# Mutating a minibinder against an ASCH domain-containing protein

The target is an ASCH domain-containing protein from unclassified Nitrososphaerota.

Target sequence: MRCLSISQPYAELVVSGAKTVELRSWNTRFRGEFLVHAPLRVRRRDCARLGMRPSSLVTGAAVGRATLHGVIEYPSVSAAMADSARHHATRAMLAGWRRVYGFELRGASRLAVPVPMAGRLGLFEAPAPRATDSEILLGLLEEEHRYGLVGHH

Starting binder: MEIILTEEDIKKFEKVFKRMLKRYKEIEKKNGGDAEEKIKLVKEKIKEMREKFGFSSEKIFDLADHESKKKRKDPFNRAVVALIKSVLQQE

Backbone model:
């Protein structure tokens, strides 16, 4: 099943339905259901801006599902910021992006039981949550360590 | 934002968490590990902490978050913490 890592608090905003656009600097032809993965890192300044409590956020786990049903290529950063009610990003988060794509999401929902797992870049394949929970846990979050997140295994 | 947690509250939480972790592992050993049983277990232990210790949801969030940051390496620790937070978020 396809999976996308979205940093907290934005993963929580997706699964709650408050965020229906995810911004990326890259495009994709993929359409369909995917797992929302929340990595270990929490963007604490964004939590403060959005009135969200960092300790309440699930991290290091797949937390929900959503359906990617469309991709907008915004003609400018200003055009993307005009759509901020759907994505909740700041202009600073888009600094240096050559292109801005909005992944349009629908049908977001929480997993009944979050599945601890490591994240990867882009859209990646992950095992179905119920079938491989123990194998995912044995793998731990080593992939996030490799991408510059410091943590002891 | 974050509350300074007392050693007494941490000890109380740890006792409940250890029992929760043991029960969670037992459920996992069954074929497929039943999601409803896991959720029921976590709800039961949240209720226990509220009734016996007077813990608020906010304090339980902070205690669970503190538990997830320990350097001990039980792989099911993160699974149980994640489920506690998920159950509390949906109340």

All structures and changes in binding described here are computed predictions, not measurements.

## Candidate 1

The starting binder, our first parent, receives E to K at position 14 and Q to N at position 89. E14 has no stable target contact; Q89 hydrogen-bonds to the backbone and side chain of target S56.

The variant probably binds more strongly, according to prediction, and becomes the parent. The shorter N89 keeps only the backbone bond, K14 makes no lasting contact, and binder F61 gains packing against target S55. A closer fit may help, but neither mutation can be credited alone.

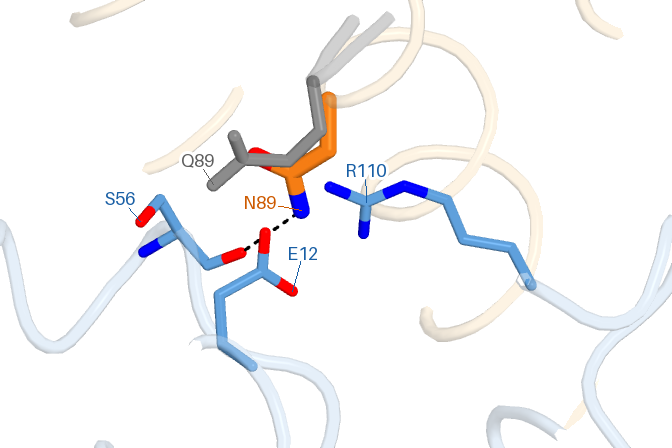
Q to N at position 89 (old side chain gray, new orange), with target E12, S56 and R110 in blue. The close-ups each come from a single predicted structure, whose polar contacts are dashed; the text follows the consensus of the predictions, so the two can differ.

## Candidate 2

The mutations are G to A at position 32, a loop residue grazing target T132, and P to I at position 75, in helix 4 against target L141.

Predicted binding deteriorates sharply, so the parent stays. No reliable complex emerges to explain this, though the loop may need glycine's flexibility.

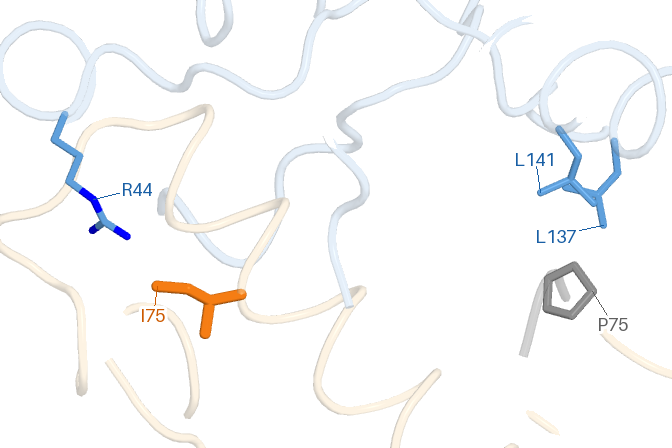
P to I at position 75, overlaid on the parent's pose, with target R44, L137 and L141.

## Candidate 3

I to V at position 39 shortens a helix 2 residue touching target A112 and V113. S to V at position 86 enlarges a helix 4 residue touching target P114.

Computed binding is far down against the parent, and the pose is uncertain. Lost packing or crowding beside the proline could be responsible.

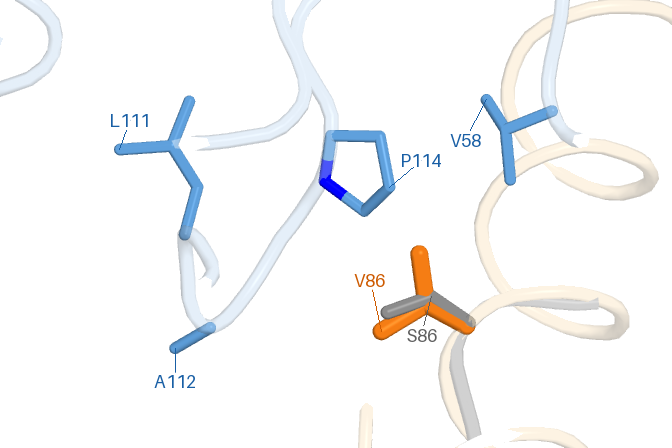
S to V at position 86, overlaid on the parent's pose, with target A112 and P114.

## Candidate 4

This candidate combines K to G at position 45, P to I at position 75 and F to G at position 76. K45, in helix 2, has no stable contact; P75 and F76 rest on target L141 and L137, respectively.

Together they are predicted to render the binder more potent, and all three enter the parent. I75 only brushes target P116 and L141, and neither glycine holds a contact, so the contacts do not explain the gain. Tolerance of isoleucine here casts suspicion on the alanine in candidate 2.

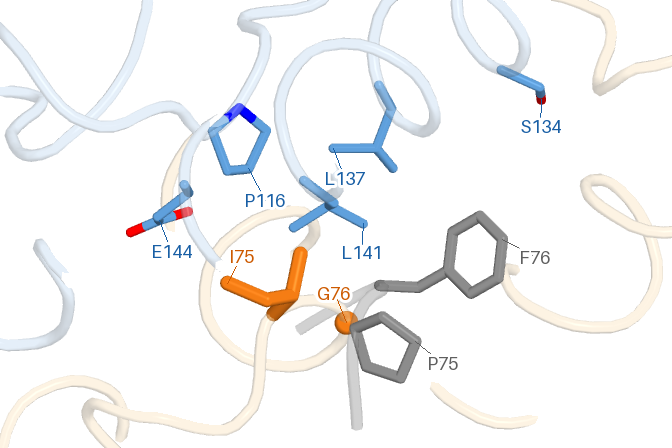
P to I at position 75 and F to G at position 76, with target P116, L137 and L141.

## Candidate 5

F to Q at position 61 replaces a helix 3 ring lying on target S55 and S56. A to G at position 82 removes a helix 4 methyl group from target P114.

In the modelled complex, the variant binds less favorably than the parent. Q61 hydrogen-bonds to target R53 but leaves S55, G82 only skims the target, and binder E2 loses its salt bridge to target R44. New hydrogen bonding apparently cannot offset these losses.

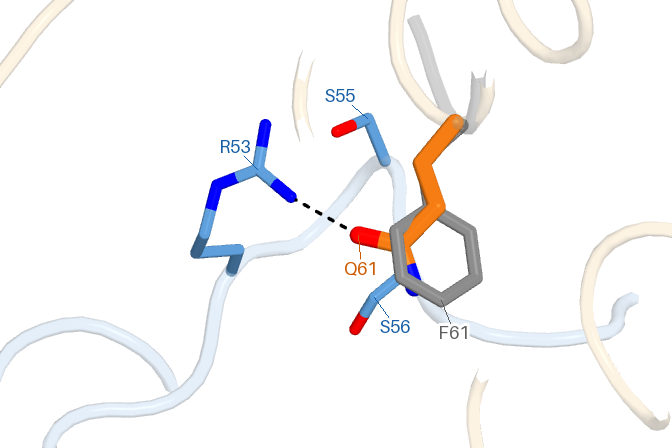
F to Q at position 61, with target R53, S55 and S56.

## Candidate 6

Here F to I at position 61 joins D to S at position 62 and K to F at position 73. F61 covers the target serines, D62 salt-bridges target R53 and hydrogen-bonds to S55, and binder loop residue K73 lacks a stable contact.

The variant is expected to bind much less strongly. The pose shifts and F73 reaches target L137 and L141, but I61 keeps only target S56, and S62 merely hydrogen-bonds to target R53. Losses on helix 3 plausibly outweigh the new hydrophobic contact.

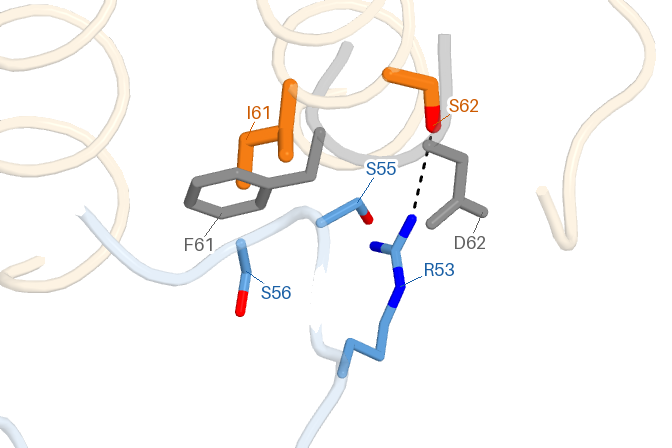
F to I at position 61 and D to S at position 62, with target R53, S55 and S56.

## Candidate 7

The mutations are A to L at position 35, I to K at position 75 and Q to M at position 90. A35 grazes target V113, I75 brushes target P116 and L141, and Q90 lies against target R110.

The predicted result is a steep deterioration in binding, with no dependable pose. Added bulk or a charge beside nonpolar target residues might contribute.

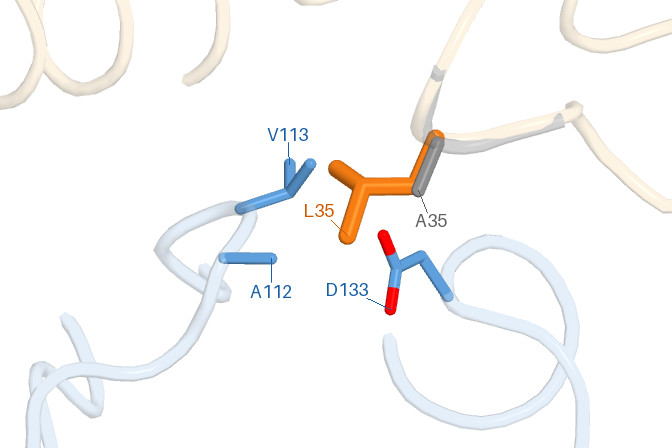
A to L at position 35, overlaid on the parent's pose, with target A112, V113 and D133.

## Candidate 8

D to A at position 62 removes the partner of target R53 and S55. R to S at position 72 alters a loop residue without stable contacts.

Modelled binding falls far below the parent's. The binder cannot be placed reliably, but the missing carboxylate is the likelier cause.

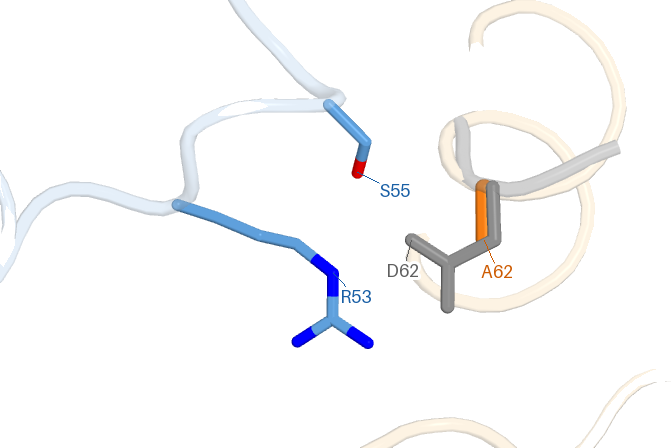
D to A at position 62, overlaid on the parent's pose, with target R53 and S55.

## Candidate 9

F to D at position 61 replaces the ring on the target serines, while I to K at position 75 replaces the light contact with target P116 and L141.

The pair is predicted to leave the binder far less potent. No clear pose results; both sites may prefer nonpolar side chains to charges that are costly to dehydrate.

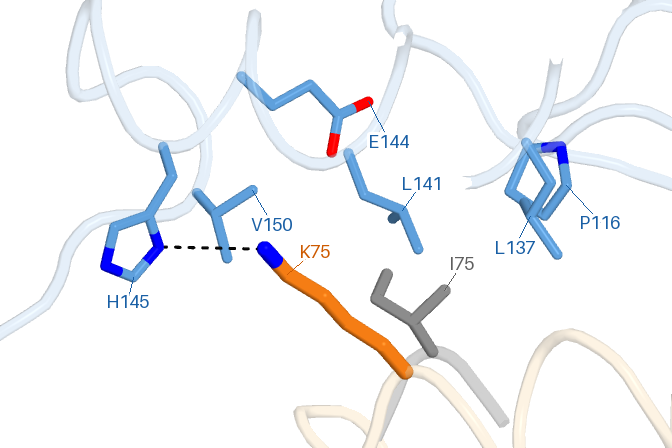
I to K at position 75, with target P116, L141 and E144.

## Candidate 10

F to S at position 61, over target S55 and S56, accompanies R to H at position 72, which has no regular partner.

In the computed complex, binding is much less favorable than the parent's. H72 meets target L40, but S61 touches only target S56, and the binder's E2 salt bridge disappears. Serine is probably too small to replace the ring.

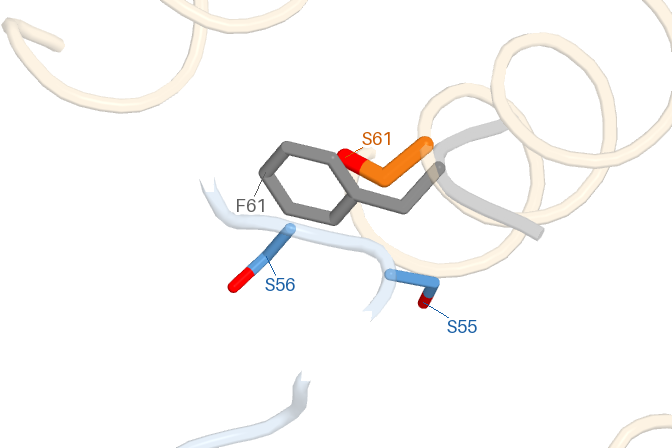
F to S at position 61, with target S55 and S56.

## Candidate 11

The mutations are G to E at position 33, a loop residue grazing target T132, and K to I at position 85. K85, in helix 4, hydrogen-bonds to the target backbone at S55 and L57 and leans on V58.

The variant is predicted to bind about as strongly, and the parent is retained. In a shifted pose, E33 holds no contact and I85 packs against target S56, L57 and V58. That packing and a salt bridge from binder R72 to target E144 may offset the lost polar contacts.

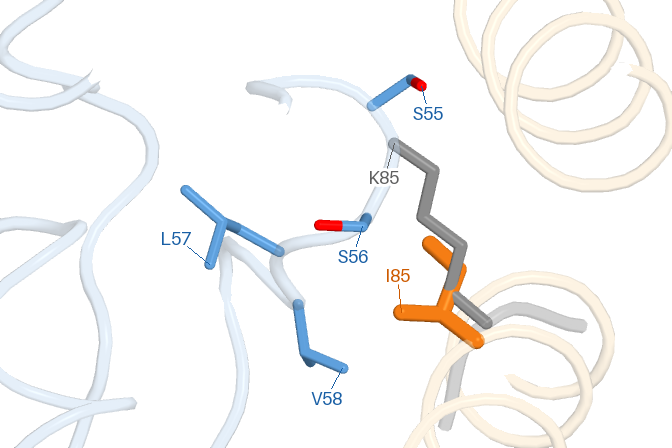
K to I at position 85, with target S55, S56, L57 and V58.

## Candidate 12

F to E at position 61, on the target serines, is paired with I to K at position 75, beside target P116 and L141.

Predicted binding deteriorates greatly, and the pose is unresolved. As in candidate 9, charge may be unwelcome, though the shared lysine prevents judging either acid alone.

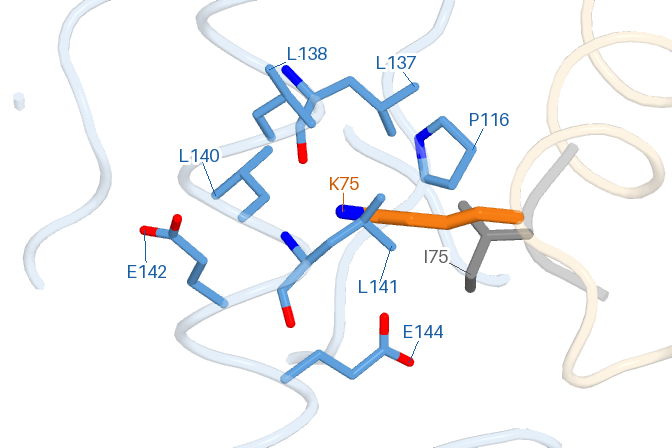
I to K at position 75, overlaid on the parent's pose, with target P116 and L141.

## Candidate 13

This candidate carries E to A at position 58, R to K at position 78 and L to Y at position 83. E58 and L83 touch target R53 and V113, respectively; R78 hydrogen-bonds to the backbone of target G60.

Computed binding is down heavily against the parent. With three contacts altered and no trustworthy pose, the cause remains open.

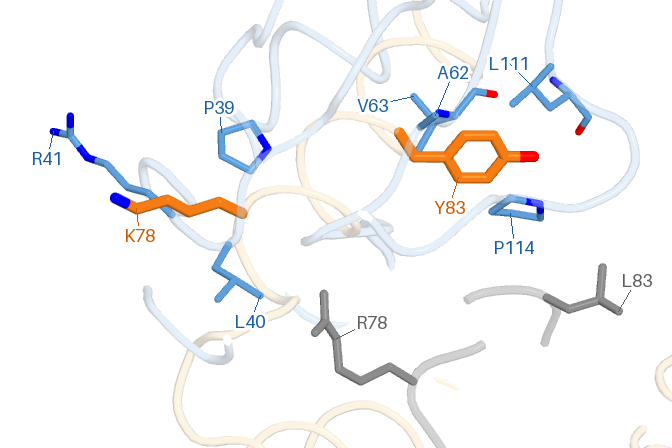
L to Y at position 83 and R to K at position 78, overlaid on the parent's pose, with target L40, L111 and P114.

## Candidate 14

K to L at position 73, which lacks stable contacts, accompanies S to V at position 86, against target P114.

These mutations are expected to make binding far weaker. As in candidate 3, no convincing complex forms, suggesting that their shared branched valine fits poorly beside the proline.

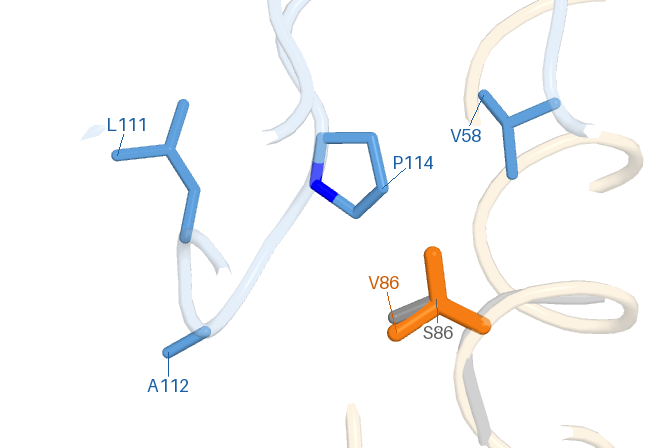
S to V at position 86, overlaid on the parent's pose, with target V58 and P114.

## Candidate 15

The mutations are K to R at position 38, which skims target V113 and S134, and K to F at position 85, which bonds to the target backbone.

In the model, the variant binds far less favorably than the parent. Its placement is uncertain, but a rigid ring may not fit where isoleucine is tolerated.

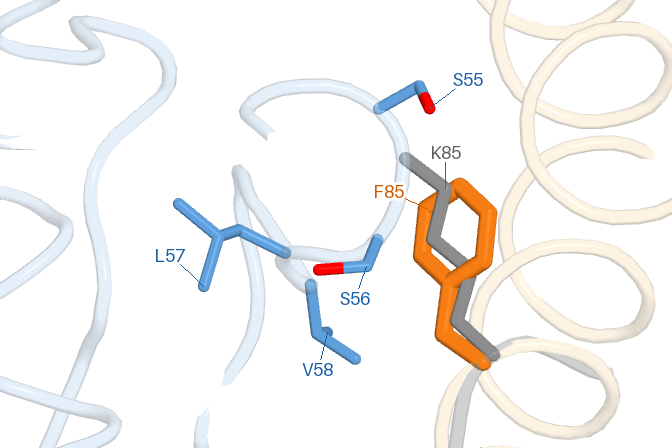
K to F at position 85, overlaid on the parent's pose, with target S55, L57 and V58.

## Candidate 16

K to L at position 38 joins K to R at position 73 and A to V at position 82. K38 skims the target, K73 has no regular partner, and A82 sits on target P114.

The variant is predicted to bind much less strongly. L38 and R73 make only glancing contacts. V82 adds target V58 and A61, but the pose shifts, separating binder R78 from target G60 and binder A79 from target P116. Valine may act as a wedge.

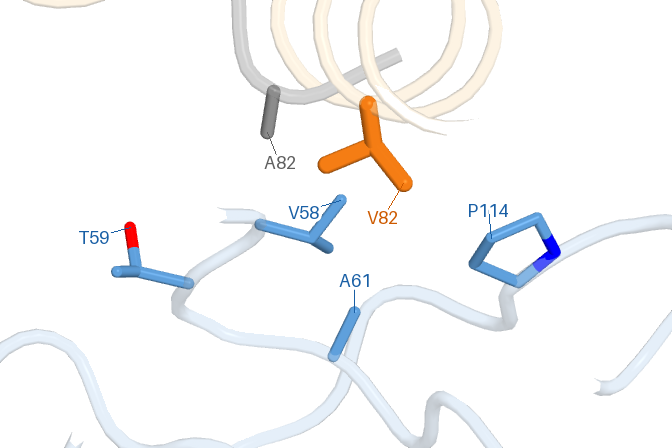
A to V at position 82, with target V58, A61 and P114.

## Candidate 17

N to L at position 31, a loop residue grazing target T132, accompanies F to H at position 61, on the target serines.

The computed outcome is far poorer binding, without a settled pose. Histidine may be too polar to replace phenylalanine, although the loop mutation could also matter.

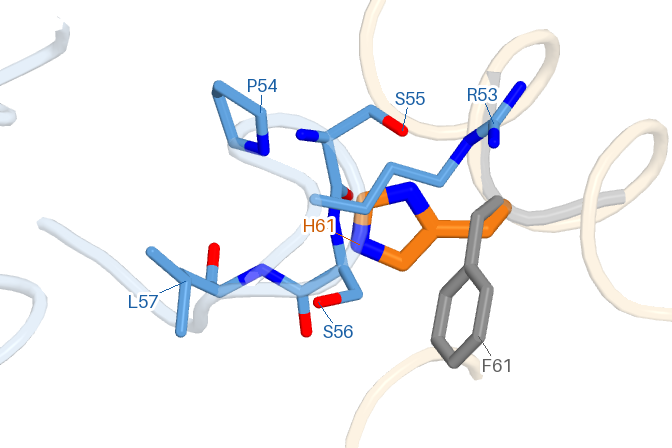
F to H at position 61, overlaid on the parent's pose, with target R53, S55 and S56.

## Candidate 18

The mutations are E to K at position 28, D to E at position 62 and I to L at position 75. E28 grazes target S134, D62 engages target R53 and S55, and I75 brushes target P116 and L141.

Predicted binding is far down against the parent. Yet K28 and E62 preserve their contacts, and L75 packs against target L141. Binder E2 loses its salt bridge, but the contacts do not readily explain so large a drop.

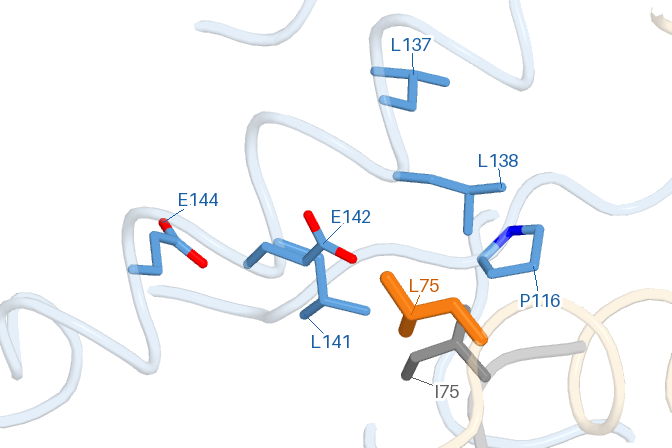
I to L at position 75, with target P116, L137 and L141.

## What the target wants

The best design is candidate 4, which includes candidate 1's mutations and is predicted to bind far better than the start.

Final binder: MEIILTEEDIKKFKKVFKRMLKRYKEIEKKNGGDAEEKIKLVKEGIKEMREKFGFSSEKIFDLADHESKKKRKDIGNRAVVALIKSVLNQE

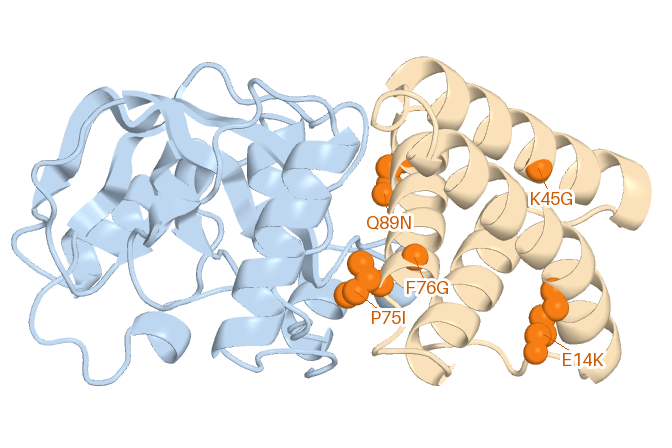
The final complex, with the target pale blue, the binder pale orange and mutated side chains as orange spheres.

The predictions favor an interface carried by binder helices 3 and 4, although every positional preference is inferred from combined mutations. Helix 3 does best with phenylalanine at 61 covering target S55 and S56, and aspartate at 62 pairing with target R53. On helix 4, small A82 and S86 meet target P114, L83 packs against target V113, and binder R78, K85 and N89 hydrogen-bond to the target backbone. Binder I39 adds nonpolar packing, and binder E2 a salt bridge to target R44.

The predictions disfavor replacing binder F61 or D62, even conservatively, as well as valine at 82 or 86, lysine at 75 and phenylalanine at 85. Extra contacts that come with a shifted pose bring no predicted gain.